Engineer: What surface does the binder cover?

Analyst: An exposed strand and the neighbouring helix and loops of the acetolactate synthase small subunit from Paenibacillaceae. All structures and outcomes here come from computation, not experiment.

Engineer: The target sequence is: MPRRLIGITANDTPGVLQRVSGLFSRRGYNIESITVGPSEKEGRSRMVVAARGDDAVIRQMRSQLLKLIDVLEVVPLEEKPCVSRELMLVKLRMDPAKRSEIQSLADTFRCSVVDVGLDSMIVQVVGDADKNDAFLQLIRPYGLLELTRTGETAMNRGG

The starting binder, a 64-residue minibinder, is: GKYQFGLKVEYDPDKGTYTVTAARKPADDDDDDVDNWPELQTQTYPADEDGRLKHFSFKFDNLD

Predicted starting complex, target first:
């Protein structure tokens, strides 16, 4: 099933997240990530949901979400060019013999080293999920000590 | 779908924090206790100046 991104605008009220979550569970939607934060309009939240499904699943999800009180707008983001980004932080083992290889990979992916300890380093990666997955595959052999990922946030390009 | 998704948001008034628990299990798994689900994530956030939780995120690993 393809990975799909959906943008949701909702009133920022208690319980809206529980109602959205309940809908996803009752319908059996395969949710991979959610990012939530304030939108550009006061009192409103922006949610970006990554899920697995075909066009029919996404159309149903949109229709069902719009029936919920407080959900104001639902946009399937993949139908137009979009920008998507995920923050990933990766803690790696500091092996002196491998330092230059790791630095070369980080430079190639335009990543930032944000912490250097005696036995470890932390690399910040900001990209779409595919690029972050690719970086993760390449650095895993060097000693992956800790990983955290936010999930993608996204919006359509242009106007 | 093949999964059941659960979300809990709990407030601790003594600490002034919210704890968000996001979890997922295969739909055919009969364990109804979200705290036992195999794909469980918990994050704690301080309440903002209004006493609310305005930001959070979670990501489940790839389902290959």
């Amino acid at each position: 099933m393809p990975r799909r991104l959906i943008g949701i605008t909702a009133n920022d009220t208690p319980g809206v997240l529980q109602r959205v979550s309940g809908l996803f569970s009752r319908r059996g939607y395969n949710i991979e990530s959610i990012t939530v934060g304030p939108s550009e309009k006061e009192g409103r939240s922006r949610m970006v949901v990554a899920a697995r499904g075909d066009d029919a699943v996404i159309r149903q999800m949109r229709s069902q979400l719009l029936k919920l009180i407080d959900v104001l707008e639902v946009v399937p983001l993949e139908e137009k060019p979009c920008v998507s980004r995920e923050l990933m932080l990766v803690k790696l083992r500091m092996d002196p013999a491998k330092r230059s290889e790791i630095q070369s990979l980080a430079d190639t992916f335009r990543c930032s080293v944000v912490d250097v300890g005696l036995d470890s380093m932390i690399v910040q990666v900001v990209g779409d999920a595919d690029k972050n997955d690719a970086f993760l595959q390449l650095i895993r052999p060097y000693g992956l000590l800790e990983l955290t990922r936010t999930g993608e946030t996204a919006m359509n390009r242009g106007g | 779908g093949k999964y059941q998704f659960g979300l809990k948001v709990e407030y601790d008034p003594d600490k002034g924090t919210y704890t968000v628990t996001a979890a997922r299990k295969p739909a055919d798994d009969d364990d109804d206790d979200v705290d036992n689900w195999p794909e469980l994530q918990t994050q704690t956030y301080p309440a903002d100046e209004d006493g609310r939780l305005k930001h959070f995120s979670f990501k489940f690993d790839n389902l290959d």

In the first trial, is complex formation predicted to be favoured or disfavoured by Q41->G?

Analyst: Disfavoured. This removes a side chain from the binder's third strand. Neither version has a reliable pose, so contacts offer no explanation.

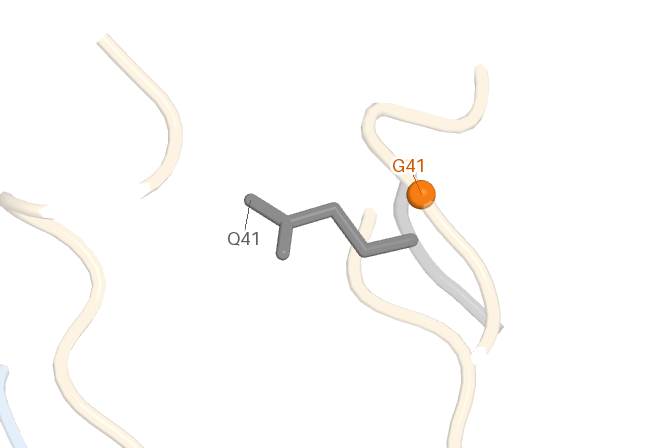
Q41->G, with the old binder overlaid on the new pose and no target residue near enough to draw; close-ups show old side chains gray, new ones orange and target residues blue. Each close-up shows one of several predicted models, with close polar atoms joined by dashes; only those that persist from model to model count as bonds in the text.

Engineer: Which way should R24->Q + K59->E shift affinity?

Analyst: Downward, by prediction. The binder's second and fourth strands each lose a positive charge, but the pose remains uncertain and neither edit can be singled out.

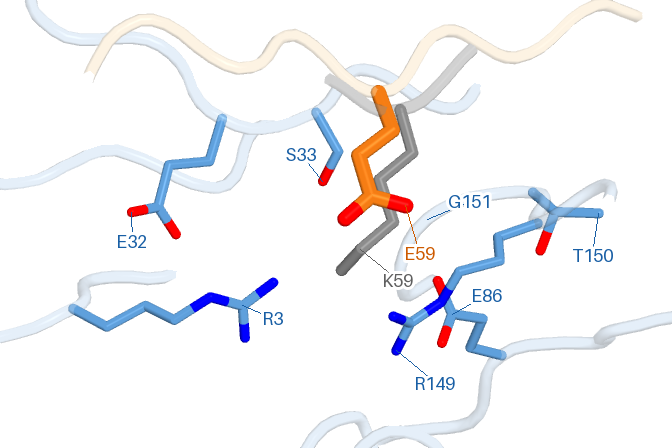
K59->E with target R3, E32, S33, E86 and R149.

Engineer: Does G1->S + V9->T reduce predicted affinity?

Analyst: No, it raises it, and both edits enter the parent sequence. A credible pose appears: the binder's terminal S1 makes a backbone hydrogen bond to target N30, and its first-strand T9 hydrogen-bonds to target Q18. Either edit could be responsible.

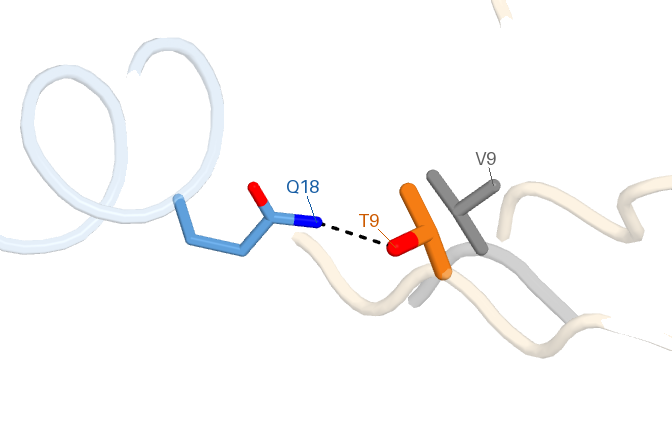
V9->T with target Q18.

Engineer: Does the model favour complex formation with G6->S?

Analyst: It does, and S6 is kept. Neither residue at this first-strand position steadily contacts the target. Binder Y3 gains a backbone hydrogen bond with target G28, while binder Q4 loses its bond to target S25. Serine may steady the strand better than flexible glycine.

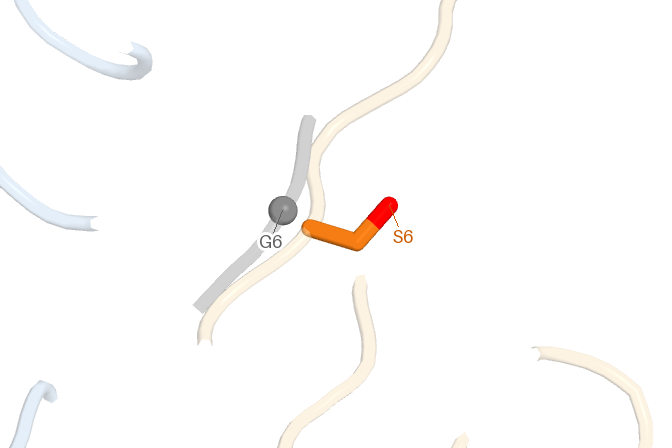
G6->S, with no target residue near enough to draw.

Engineer: In which direction does D61->L move affinity?

Analyst: Upward, in the prediction, so L61 joins the parent sequence. The aspartate in this binder loop has no lasting contact, whereas leucine rests against target R149. Arginine's long hydrocarbon stem plausibly suits a nonpolar neighbour.

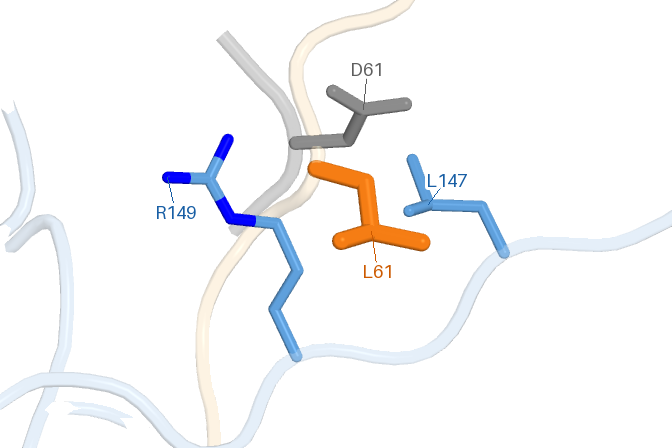
D61->L with target L147 and R149.

Engineer: Is F5->N + F56->Y expected to reduce affinity?

Analyst: Yes, it reduces it. Binder F5, in the first strand, lies against target S21, F24 and I31; asparagine instead hydrogen-bonds to target N30 and the I31 backbone, and the pose shifts. In the binder's fourth strand, Y56 keeps the backbone bond with target V36 but trades packing on L17 and V36 for I34. This trial alone cannot divide the blame.

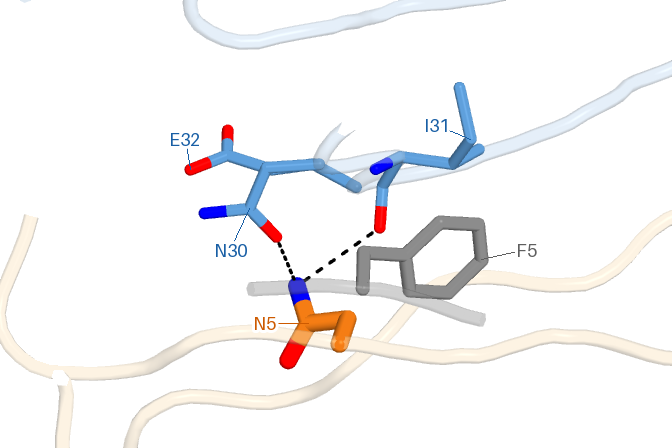
F5->N with target N30, I31 and E32, the old binder overlaid on the new pose.

Engineer: Is complex formation favoured or disfavoured by K54->I?

Analyst: Strongly disfavoured, the model says. The binder's loop lysine forms a salt bridge with target D12, while isoleucine only grazes target V36, G37 and P38. Binder H55 and F60 also lose packing. The charge pair probably helps anchor this loop.

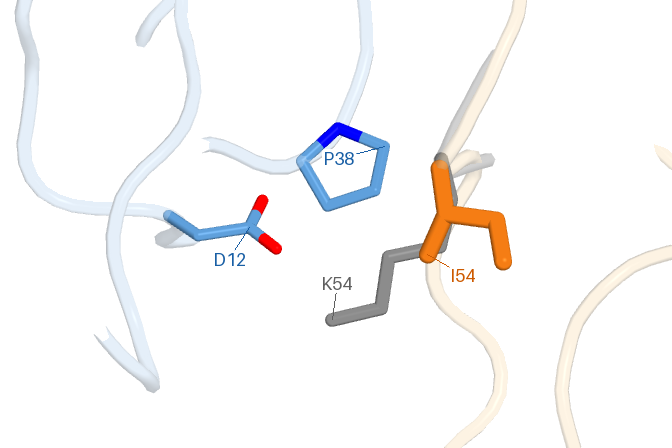
K54->I with target D12 and P38.

Engineer: Where does F56->Y + F58->Y send affinity?

Analyst: Sharply downward, by prediction, with no dependable pose left. In the parent sequence, both fourth-strand positions pair with the target backbone, and binder F58 nestles against target I31, S33 and I34. Hydroxyls may be costly to bury on this largely nonpolar patch.

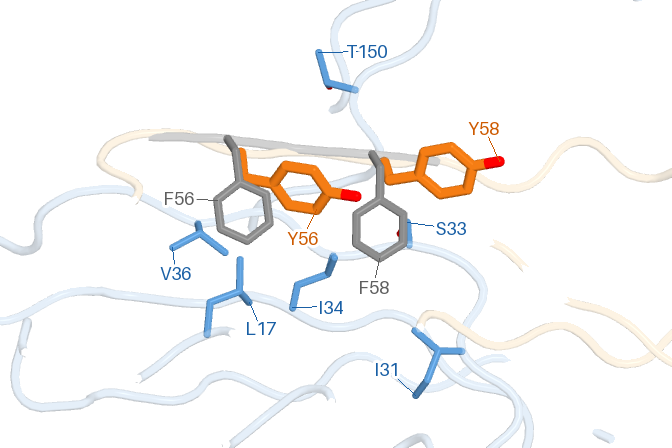
F56->Y + F58->Y with target L17, I31, S33, I34, V36 and T150.

Engineer: Does Y3->D + R24->S + K59->R reduce computed affinity?

Analyst: Yes, greatly, and the pose becomes unreliable. In the parent sequence, binder Y3 sits against target N30, binder R24 hydrogen-bonds to target N30 and the I31 backbone, and binder K59 forms a salt bridge with target E86. All are altered together, so their shares are unknown.

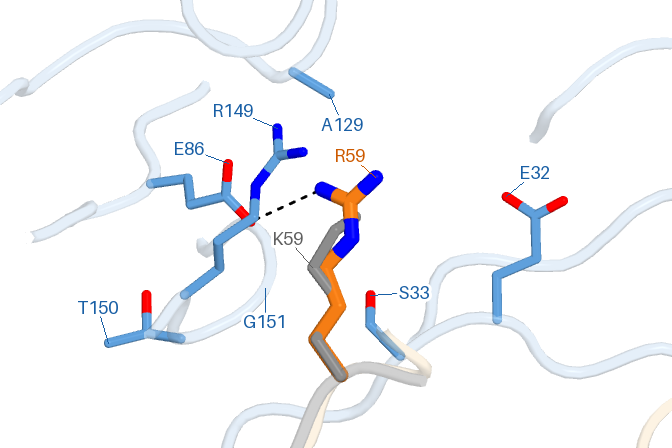
K59->R with target E32, S33, E86, R149 and neighbours.

Engineer: Is binding predicted to be favoured or disfavoured by F5->I + F60->Y?

Analyst: Heavily disfavoured. The pose shifts, and binder I5 retains packing on target I31 but not S21 or F24. In the fourth strand, binder Y60 keeps the backbone bond with target E32 but loses phenylalanine's packing on I31 and E32. Either loss could matter.

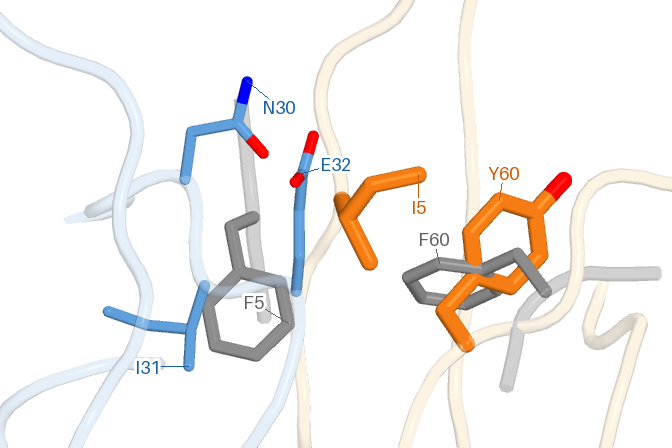
F5->I + F60->Y with target N30, I31 and E32, the old binder overlaid on the new pose.

Engineer: Which way does V20->I shift affinity?

Analyst: Downward; it likely drops. This second-strand position has no steady target contact either way, yet binder K54 loses its bridge to target D12, and binder Y3 its bond with target G28. The extra bulk may disturb the binder's own packing.

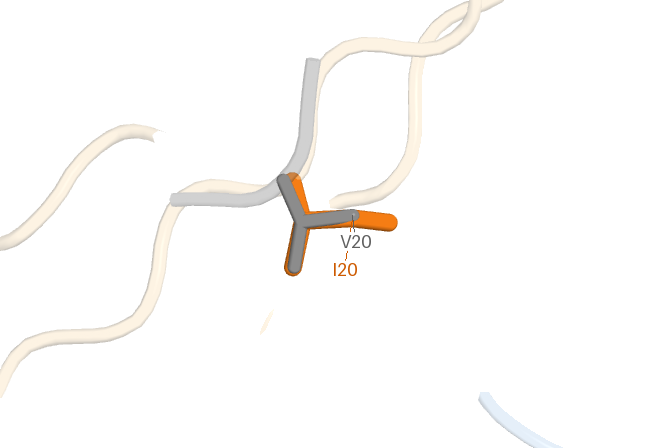
V20->I, with no target residue near enough to draw.

Engineer: Does F58->Y alone reduce predicted affinity?

Analyst: Yes, severely. The pose that sets binder F58 against target I31, S33 and I34 is no longer trustworthy. One added hydroxyl is enough, suggesting this spot lacks room or a partner for it.

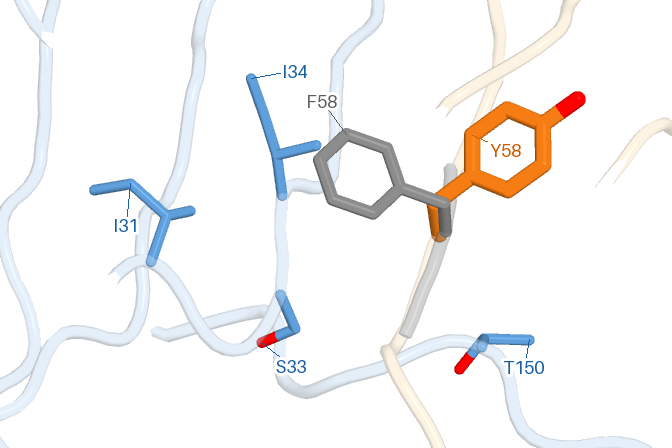
F58->Y with target I31, S33, I34 and T150.

Engineer: Is complex formation favoured or disfavoured by T9->V + F58->Y?

Analyst: Strongly disfavoured in the model, though a pose survives. Binder T9 by now only brushes target L17, whereas valine packs against target L17, Q18 and S21. Binder Y58 keeps its backbone bond with target I34 but loses the ring's packing. Given its effect alone, tyrosine is the likelier cause.

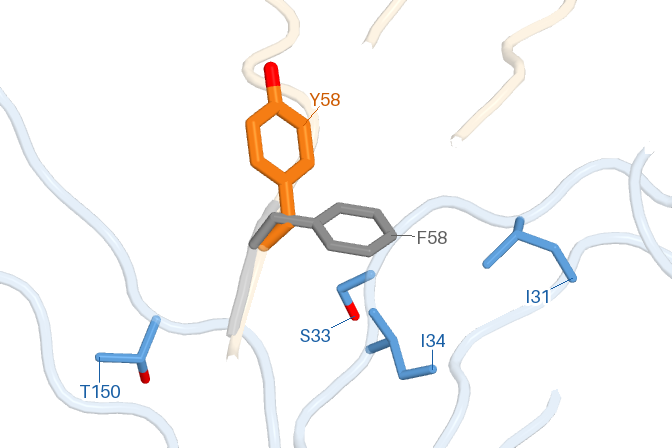
F58->Y with target I31, S33, I34 and T150.

Engineer: Which way does F5->N alone move affinity?

Analyst: Neither; predicted affinity is about unchanged, and the parent sequence stays. The pose shifts as binder N5 exchanges the ring's packing for hydrogen bonds to target N30 and I31, apparently an even trade. That points to F56->Y as the liability in their earlier pairing.

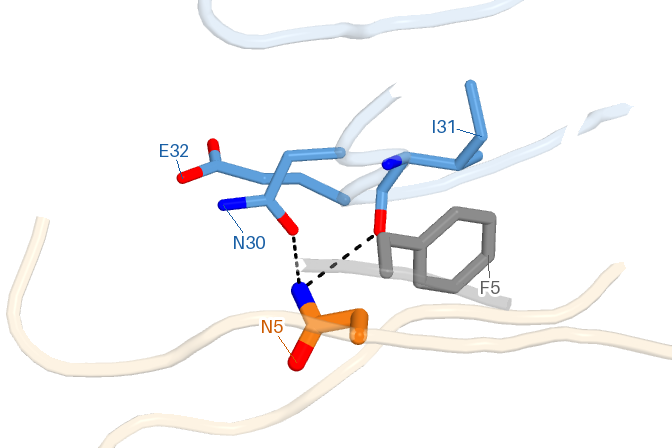
F5->N with target N30, I31 and E32, the old binder overlaid on the new pose.

Engineer: Is F5->N + K54->L expected to reduce affinity?

Analyst: Yes, it lowers it. Binder N5 makes the same bonds in a shifted pose, while L54 merely skims target D12 and V36 through P38, without a salt bridge. Since F5->N alone is neutral, losing lysine is the probable cost, as with isoleucine.

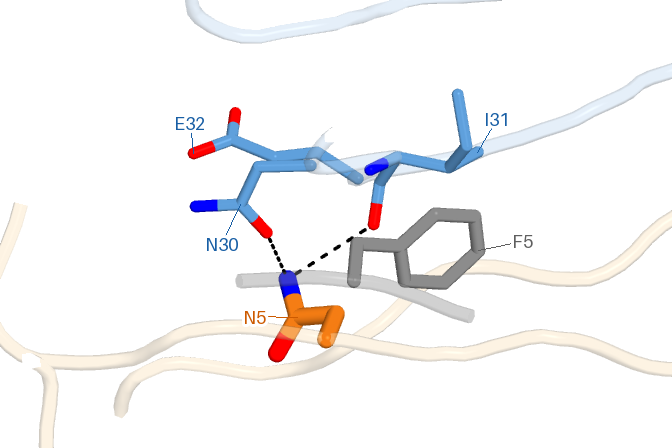
F5->N with target N30, I31 and E32, the old binder overlaid on the new pose.

Engineer: Is complex formation predicted to be favoured or disfavoured by F5->N + T9->V + V34->P?

Analyst: Strongly favoured, and all three are kept. The pose shifts, with binder N5 again bonding to target N30 and I31. Binder V9 replaces threonine's glancing touch with packing on target L17, Q18 and S21, plus a backbone bond to S21. Binder position 34 has no steady contact before or after, though proline may stiffen its loop. F5->N is neutral alone, but nothing separates the other edits or rules out cooperation.

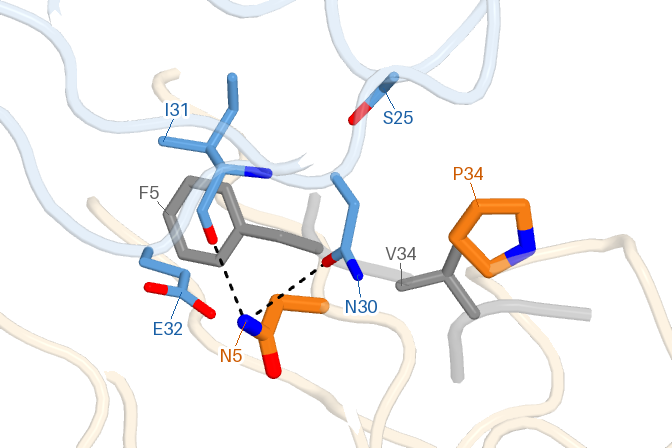
F5->N + V34->P with target S25, N30, I31 and E32, the old binder overlaid on the new pose.

Engineer: Which design is best overall?

Analyst: That one, with a confident interface and predicted binding far above the start. It carries G1->S + F5->N + G6->S + V34->P + D61->L, with position 9 back to valine.

Its sequence is: SKYQNSLKVEYDPDKGTYTVTAARKPADDDDDDPDNWPELQTQTYPADEDGRLKHFSFKFLNLD

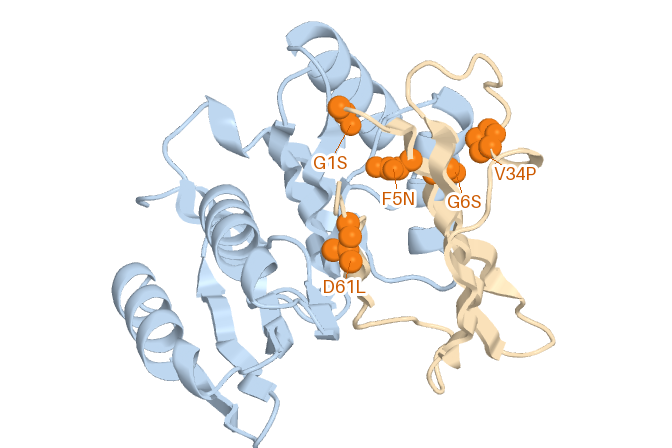
The final complex, with the target pale blue, the binder pale orange and side chains that differ from the start as orange spheres.

Engineer: What does this target want from a binder?

Analyst: The predictions favour a strand that pairs, through binder positions 56, 58 and 60, with the backbone of target V36, I34 and E32. Phenylalanine is preferred there: tyrosine is very costly at 58, probably costly at 56, and suspect at 60, where it never appears alone.

Along the binder's first strand, the best model has valine at 9 and tyrosine at 11 against the target helix around Q18. Asparagine at binder 5 bonds to target N30 and I31, though on its own it only matches phenylalanine. Serine is favoured over glycine at binder 6.

At the edges, the predictions favour leucine at binder 61 against target L147 and R149, and the best model retains binder K59 paired with target E86. Lysine also fares best at binder 54, although its bridge to target D12 is absent from the final pose. They argue against branched nonpolar residues at 54, and against enlarging binder V20 to isoleucine, even though it makes no steady contact with the target.